Reviewing a minibinder against a Streptomyces CGNR zinc finger protein

A tryptophan stands out at this site on the target, a CGNR zinc finger domain-containing protein from Streptomyces, amid a stretch of helical alanines and leucines bordered by charged residues. Nothing here has been assayed: the structures and all effects on binding are a model's predictions.

Target sequence: MAAHGGPPLRLTETTAGEMREAAATIAKILDLDDEDAAAEAINALLDRYPARPRLERVPERRWSLRATAPHDAPAPWLLSTAALALALWLSERGYCAWGRCAAPGCDRYFVDTGRRSPQRYCSTRCGTRVRVAAHRDRGR

Starting binder: ETIEEKEKVIEFSVQELEKAKSKDSSAFNYFALSALIDYVDLAKSSTEEEVEEFMTPKFAEEFMEALQ

Predicted structure:
Amino acid sequence: MAAHGGPPLRLTETTAGEMREAAATIAKILDLDDEDAAAEAINALLDRYPARPRLERVPERRWSLRATAPHDAPAPWLLSTAALALALWLSERGYCAWGRCAAPGCDRYFVDTGRRSPQRYCSTRCGTRVRVAAHRDRGR
Amino acid sequence: ETIEEKEKVIEFSVQELEKAKSKDSSAFNYFALSALIDYVDLAKSSTEEEVEEFMTPKFAEEFMEALQ
Repeated sequence: MAAHGGPPLRLTETTAGEMREAAATIAKILDLDDEDAAAEAINALLDRYPARPRLERVPERRWSLRATAPHDAPAPWLLSTAALALALWLSERGYCAWGRCAAPGCDRYFVDTGRRSPQRYCSTRCGTRVRVAAHRDRGR
Repeated sequence: ETIEEKEKVIEFSVQELEKAKSKDSSAFNYFALSALIDYVDLAKSSTEEEVEEFMTPKFAEEFMEALQ
């Protein structure tokens, strides 16, 4: 929460550093593929940056659990909200259903929605790029 | 790679999250996590100045509001 309706807030260079550190912390969890290790890391984040999950009624549907956070500053908010979102996803999928793109030169992370086999690329574009390069190499 | 391209990624992620709010819980949770991961990816590839001057305000203005 960065409301600027009155006197200047104390958003400083340290806030930007905290956001980069928060992103790096979340990325380290996304590098995990062991569900026990991931659960431990996620719980540690929630211990330090508590979330405030809320049940919400979606239209024509059941109650669902939403990730929310009782923090004013962006970095704690990001950490707690991401930790709860990861916890919900891990619980729903039963394993670390995320990954780092396998395309050479790509460092992006993705949420794995693969049905029959694990997703390998962050996007269709990266998958196409790798397949086109592989076809070109074979046709030589 | 440009700030304009990064802005479009964030705006798209937030738009998809807003659409998902009226759908089932699995759709919302997926898009919420996807949007947060997109932000993480962009922050990793951004300079400290870009994070301070653009990414952090954008997060506070859009992601924090959309996820509440």

The binder's second helix runs across the site, while its third covers target W77. Every edit is to the binder, and each mutant is compared with the template, the best design so far.

The first mutant combines L36T and F63W. L36 rests on target T81 and A82, while F63 grazes target W77. The predicted consequence for complex formation is a loss. T36 trades target T81 for I26, W63 meets target L78, and binder F59 leaves target P74 and W77. The larger ring may displace its neighbour, though the polar threonine could also be responsible.

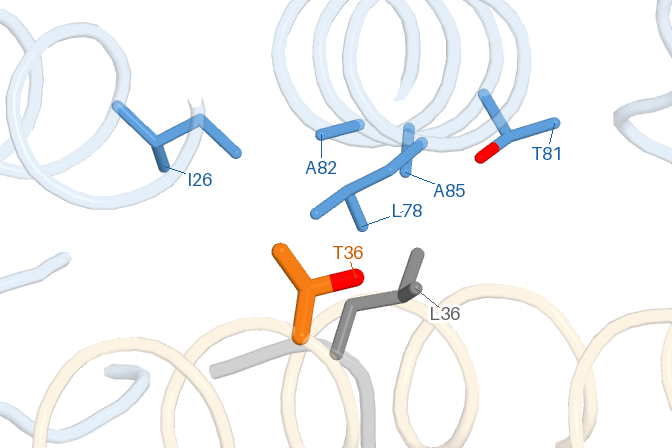
L36T near target I26, T81 and A82, with the old side chain gray, the new one orange and target residues blue. Here and below, any dashes link polar atoms that lie close in one sampled model; only those that persist from model to model count as bonds in the text.

L33I and Q68I change a leucine set among target A85, L86, W89 and V111 and a terminal glutamine skimming target E56 and W77. This mutant is a weaker predicted hit than the template. I33 keeps the same partners and I68 reaches target R66 and A67, but the binder shifts. Isoleucine's branching near the backbone may fit the pocket less well.

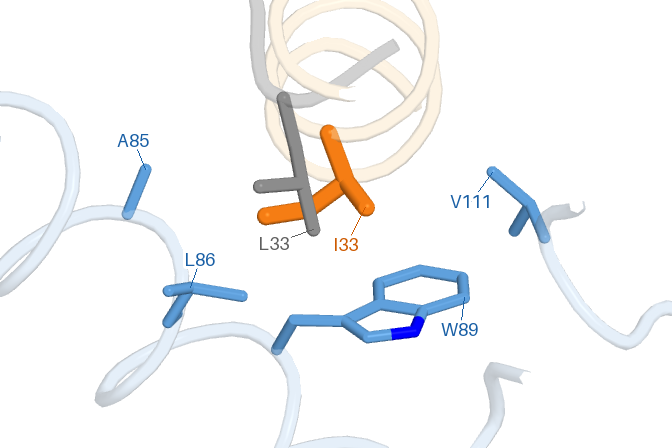
L33I among target A85, L86, W89 and V111.

K44S and T47V replace a lysine lying on target Y109, near the like charge of target R100, and a loop threonine brushing target R20. After these edits, the binder is expected to lose much of its affinity. No reliable placement emerges, so there are no new contacts to interpret.

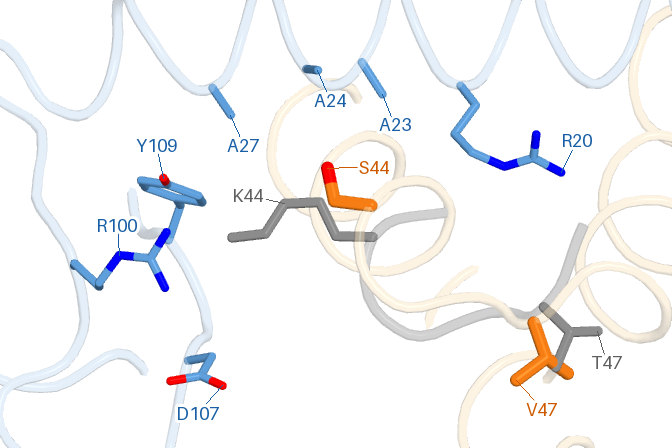
K44S and T47V with target R20, R100, D107 and Y109.

I37V, K44Y and M64Y come together. I37 touches target L30 and Y109, K44 shares that tyrosine, and M64 covers target P74 and W77. On this prediction, binding would be far weaker. V37 adds target F110 and V111, but Y44 moves to target A24 and A27, and Y64 gives up the proline. Losing the long, flexible side chains may outweigh the added packing.

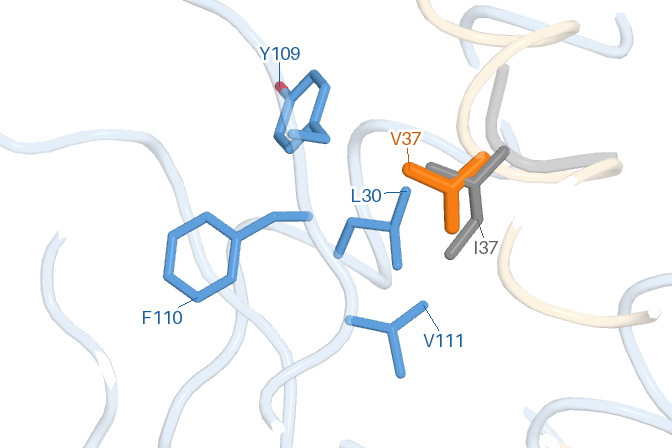
I37V beside target L30, Y109, F110 and V111.

S26R alone lengthens a serine that just reaches target E92. The modelled result is a gain in binding, and the mutant becomes the template. R26 still only grazes the glutamate, while binder N29 picks up target L88 and binder Q68 makes a backbone hydrogen bond to target R66. A positive charge near an acid plausibly helps.

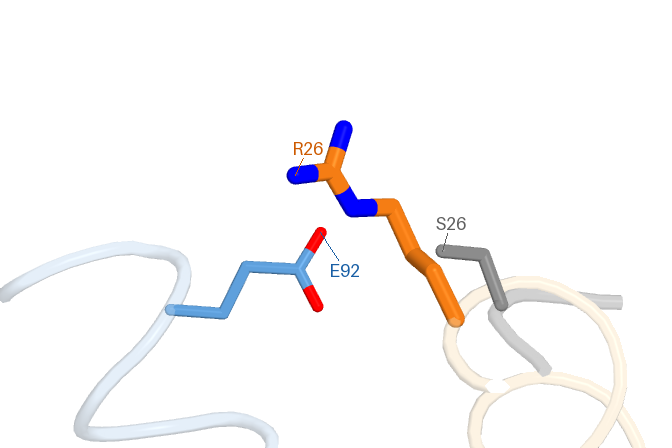
S26R near target E92.

L33V and D38R shorten the leucine in the target W89 pocket and reverse the charge of a residue with no lasting target contact. The mutant is a much weaker predicted hit. V33 retains its partners and R38 finds none, while binder L36 loses target T81. As with isoleucine, early branching may be unsuitable at 33, though neither edit is tested alone.

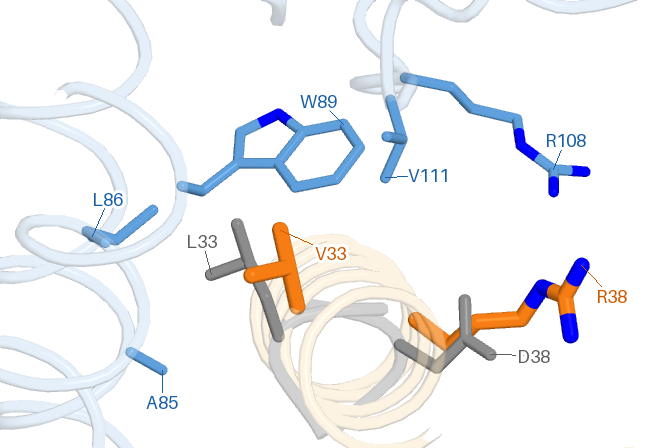
L33V and D38R with target A85, L86, W89, R108 and V111.

S22N, A43L and A60K alter a serine on target P59, an alanine skimming target R20 and A23, and another skimming target P74. Afterwards, the binder is expected to gain affinity, and all three edits enter the template. N22 stays on the proline, L43 settles against target M19 and A23, and K60 has no stable partner. Leucine filling spare nonpolar space is a likely reason, but its share is not isolated.

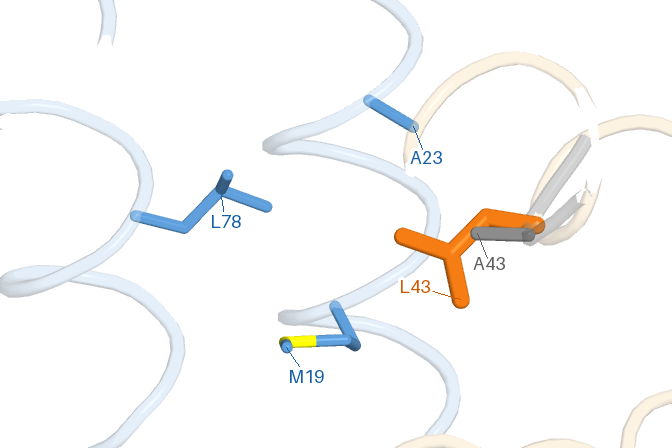
A43L beside target M19, A23 and L78.

K44P and F59N remove the lysine on target Y109 and a ring nestled among target M19, P74, W77 and L78. On this prediction, they would weaken binding greatly. P44 only brushes target R20, and N59 holds nothing. Proline can disrupt a helix and asparagine cannot replace a broad nonpolar ring, so either could account for it.

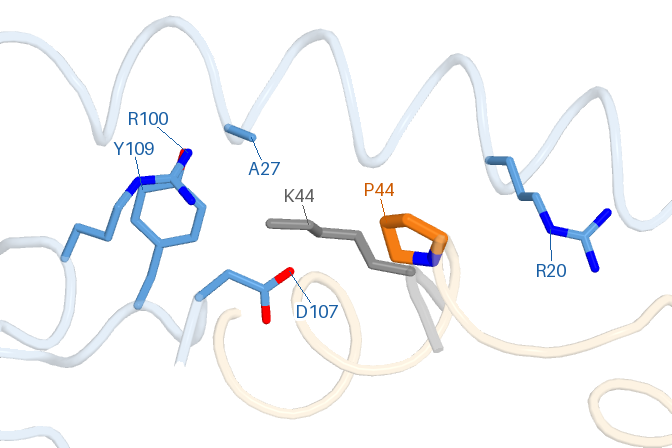
K44P with target R20, R100, D107 and Y109.

F28Y and D41N are conservative edits. F28 leans on target R66, while D41 touches target R108 and Y109 and hydrogen-bonds to the latter's backbone. The computed effect on complex formation is a gain, and both are carried forward. Y28 adds a hydrogen bond to target R66, and N41 keeps the backbone bond without a charge. The new hydroxyl may help, as may removing an acid near target D107.

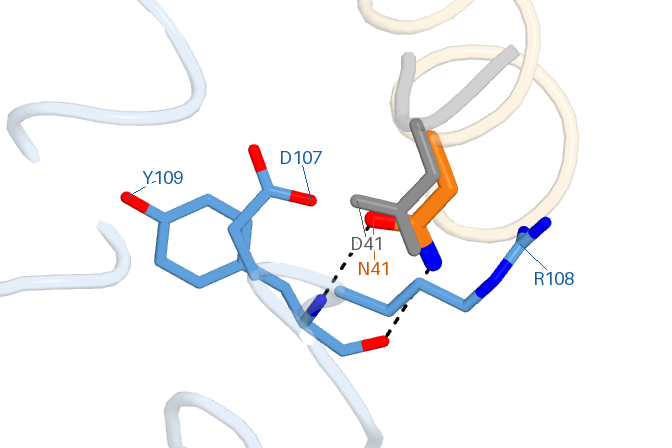
D41N beside target D107, R108 and Y109.

K44D and M64H follow. In this template, K44 also forms a salt bridge with target D107, and M64 spans target D72, A73, P74 and W77. The mutant is a far weaker predicted hit. The binder shifts, D44 makes only glancing contacts, and H64 retains just the tryptophan, with a hydrogen bond. Aspartate cannot pair with target D107, and histidine probably covers the patch less well.

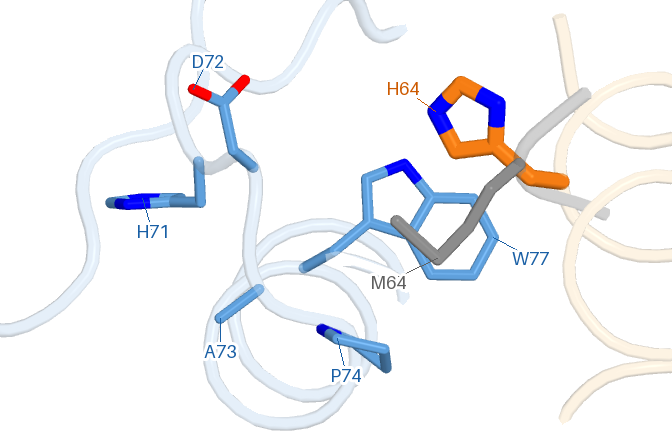
M64H with target D72, A73, P74 and W77.

K44R and E52I change the lysine bridging to target D107 and a glutamate at the edge of target A16. After these edits, the binder should show about the template's affinity, and neither is kept. R44 preserves the bridge and the packing on target Y109, and hydrogen-bonds to the target D107 backbone. I52 meets target T12 and A16. Arginine seems to do lysine's job.

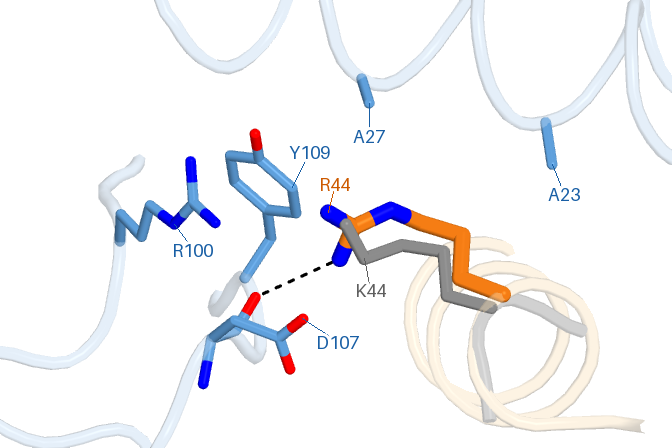
K44R with target R100, D107 and Y109.

E1M, E49K and F63M replace a glutamate paired with target R108, another with no regular partner, and a ring now resting on target W77. On this prediction, binding would be much weaker. M1 and K49 make no lasting contact, M63 barely reaches the tryptophan, and binder K44 loses its salt bridge. Lost charge pairing and lost aromatic packing may both contribute.

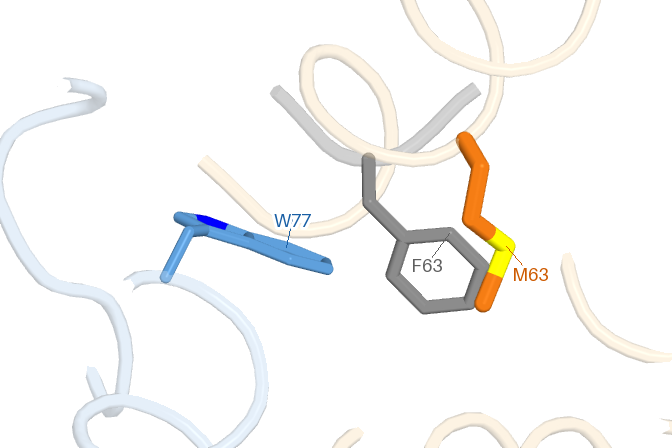
F63M beside target W77.

K23L, F63D and L67V alter a lysine grazing target V58 and R62, the ring on target W77, and a leucine whose backbone hydrogen-bonds to target R66. The predicted consequence is a large loss of binding. The binder moves, and none of the new residues holds the target. Aspartate is probably a poor substitute beside a tryptophan face.

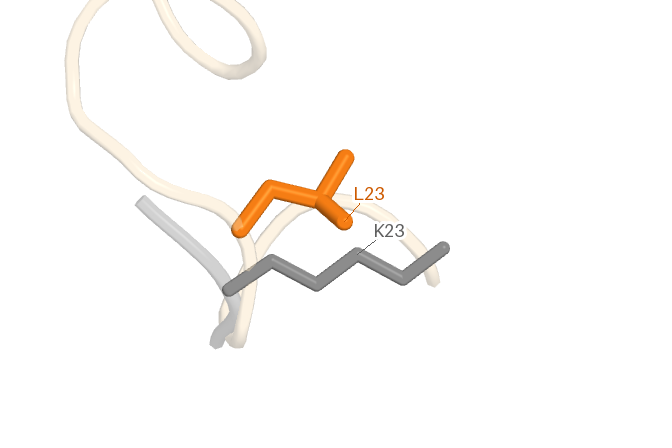
K23L, with the old binder laid onto the new pose and no target residue near enough to draw.

K44R is paired with A66I, changing the lysine on target D107 and Y109 and an alanine without a target partner. This mutant is a comparable predicted hit, and the template stands. R44 repeats its earlier contacts and I66 stays clear, again suggesting that either long, positive side chain serves at 44.

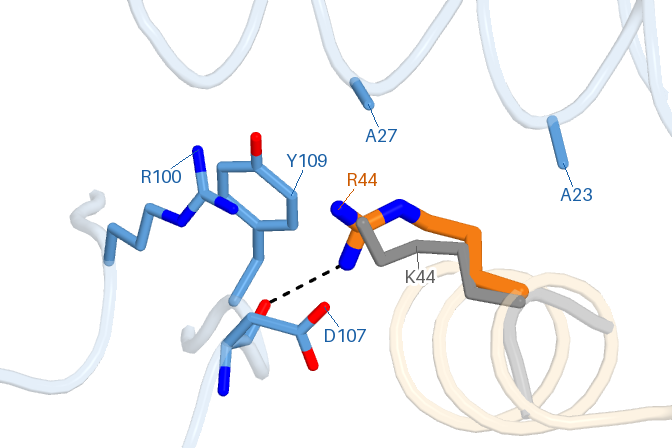
K44R near target R100, D107 and Y109.

S25D alone puts an acid in place of a serine lightly touching target S64 and L65. After this edit, the binder is expected to show a steep drop in affinity. D25 gains a salt bridge with target R62 and a hydrogen bond to target S64, yet binder N29 loses target L88 and binder L36 loses target A82. The local gains may come at the cost of how the helix sits.

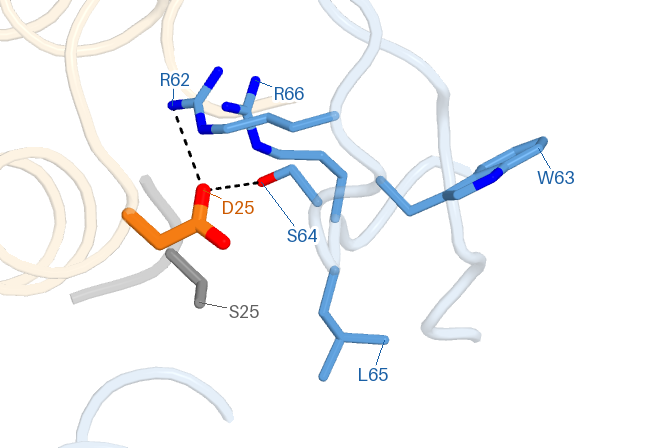
S25D beside target R62, S64 and L65.

V51I and M55F enlarge a valine against target A16, M19 and R20 and a methionine with no persistent target contact. On this prediction, binding would be far weaker. I51 loses the arginine, F55 finds no partner, and binder F63 leaves target W77. Extra bulk may push the third helix out of place.

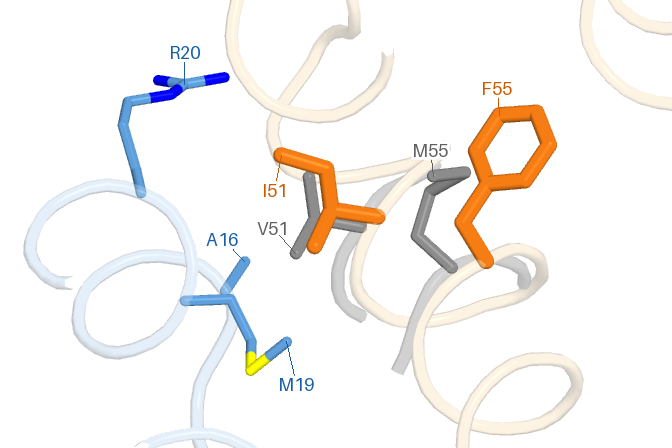
V51I and M55F with target A16, M19 and R20.

L42I and T47V change a leucine that has no stable target partner and the threonine brushing target R20. The modelled effect on binding is a loss. Neither new residue engages the target, and binder K44 loses its bridge to target D107. The edited residues' own contacts do not explain the result.

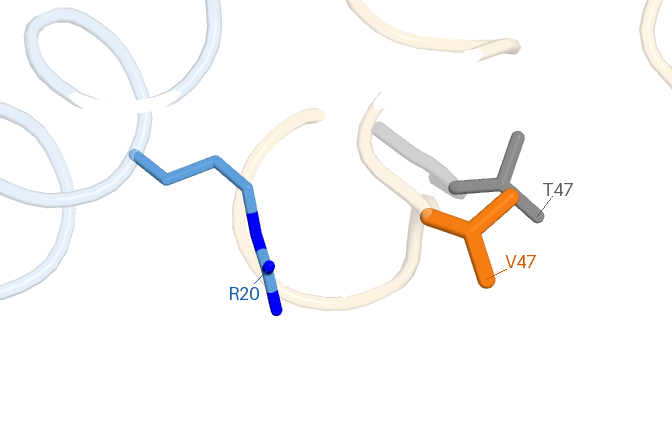
T47V near target R20.

The best design carries S22N, S26R, F28Y, D41N, A43L and A60K. It is predicted to bind far better than the start, with a confidently modelled interface.

Final binder: ETIEEKEKVIEFSVQELEKAKNKDSRAYNYFALSALIDYVNLLKSSTEEEVEEFMTPKFKEEFMEALQ

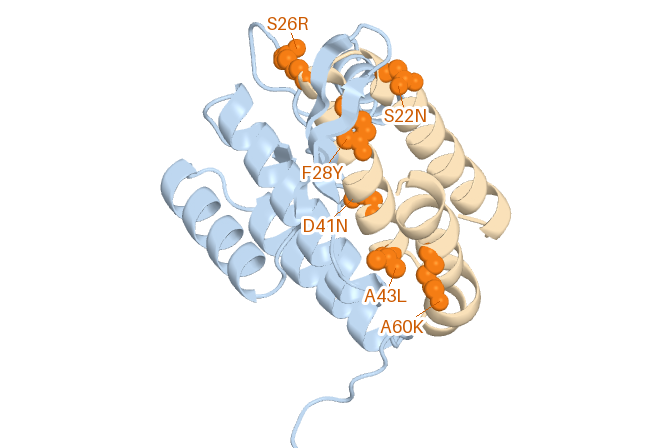
The final complex, with the target pale blue, the binder pale orange and the side chains that differ from the start as orange spheres.

The predictions favor a nonpolar core on the binder's second helix: L33 by target W89, L36 on target T81 and A82, I37 on target L30, V40 on target I26, and L43 against target M19 and A23. On the third helix, they favor compact V51, phenylalanines at 59 and 63, and flexible M64 around target P74 and W77. Most of these preferences come from combined edits, so individual assignments are tentative.

At the rim, they favor binder R26, which forms a salt bridge with target E92 in the final model, and lysine or arginine at 44 for target D107 and Y109. Binder Y28 hydrogen-bonds to target R66, N41 to the target Y109 backbone, and E1 pairs with target R108. The predictions argue against aspartate at 25, despite its attractive contacts, and more tentatively against isoleucine or valine at 33, losing the positive charge at 44, small polar residues at 59 or 63, and added bulk at 51 and 55.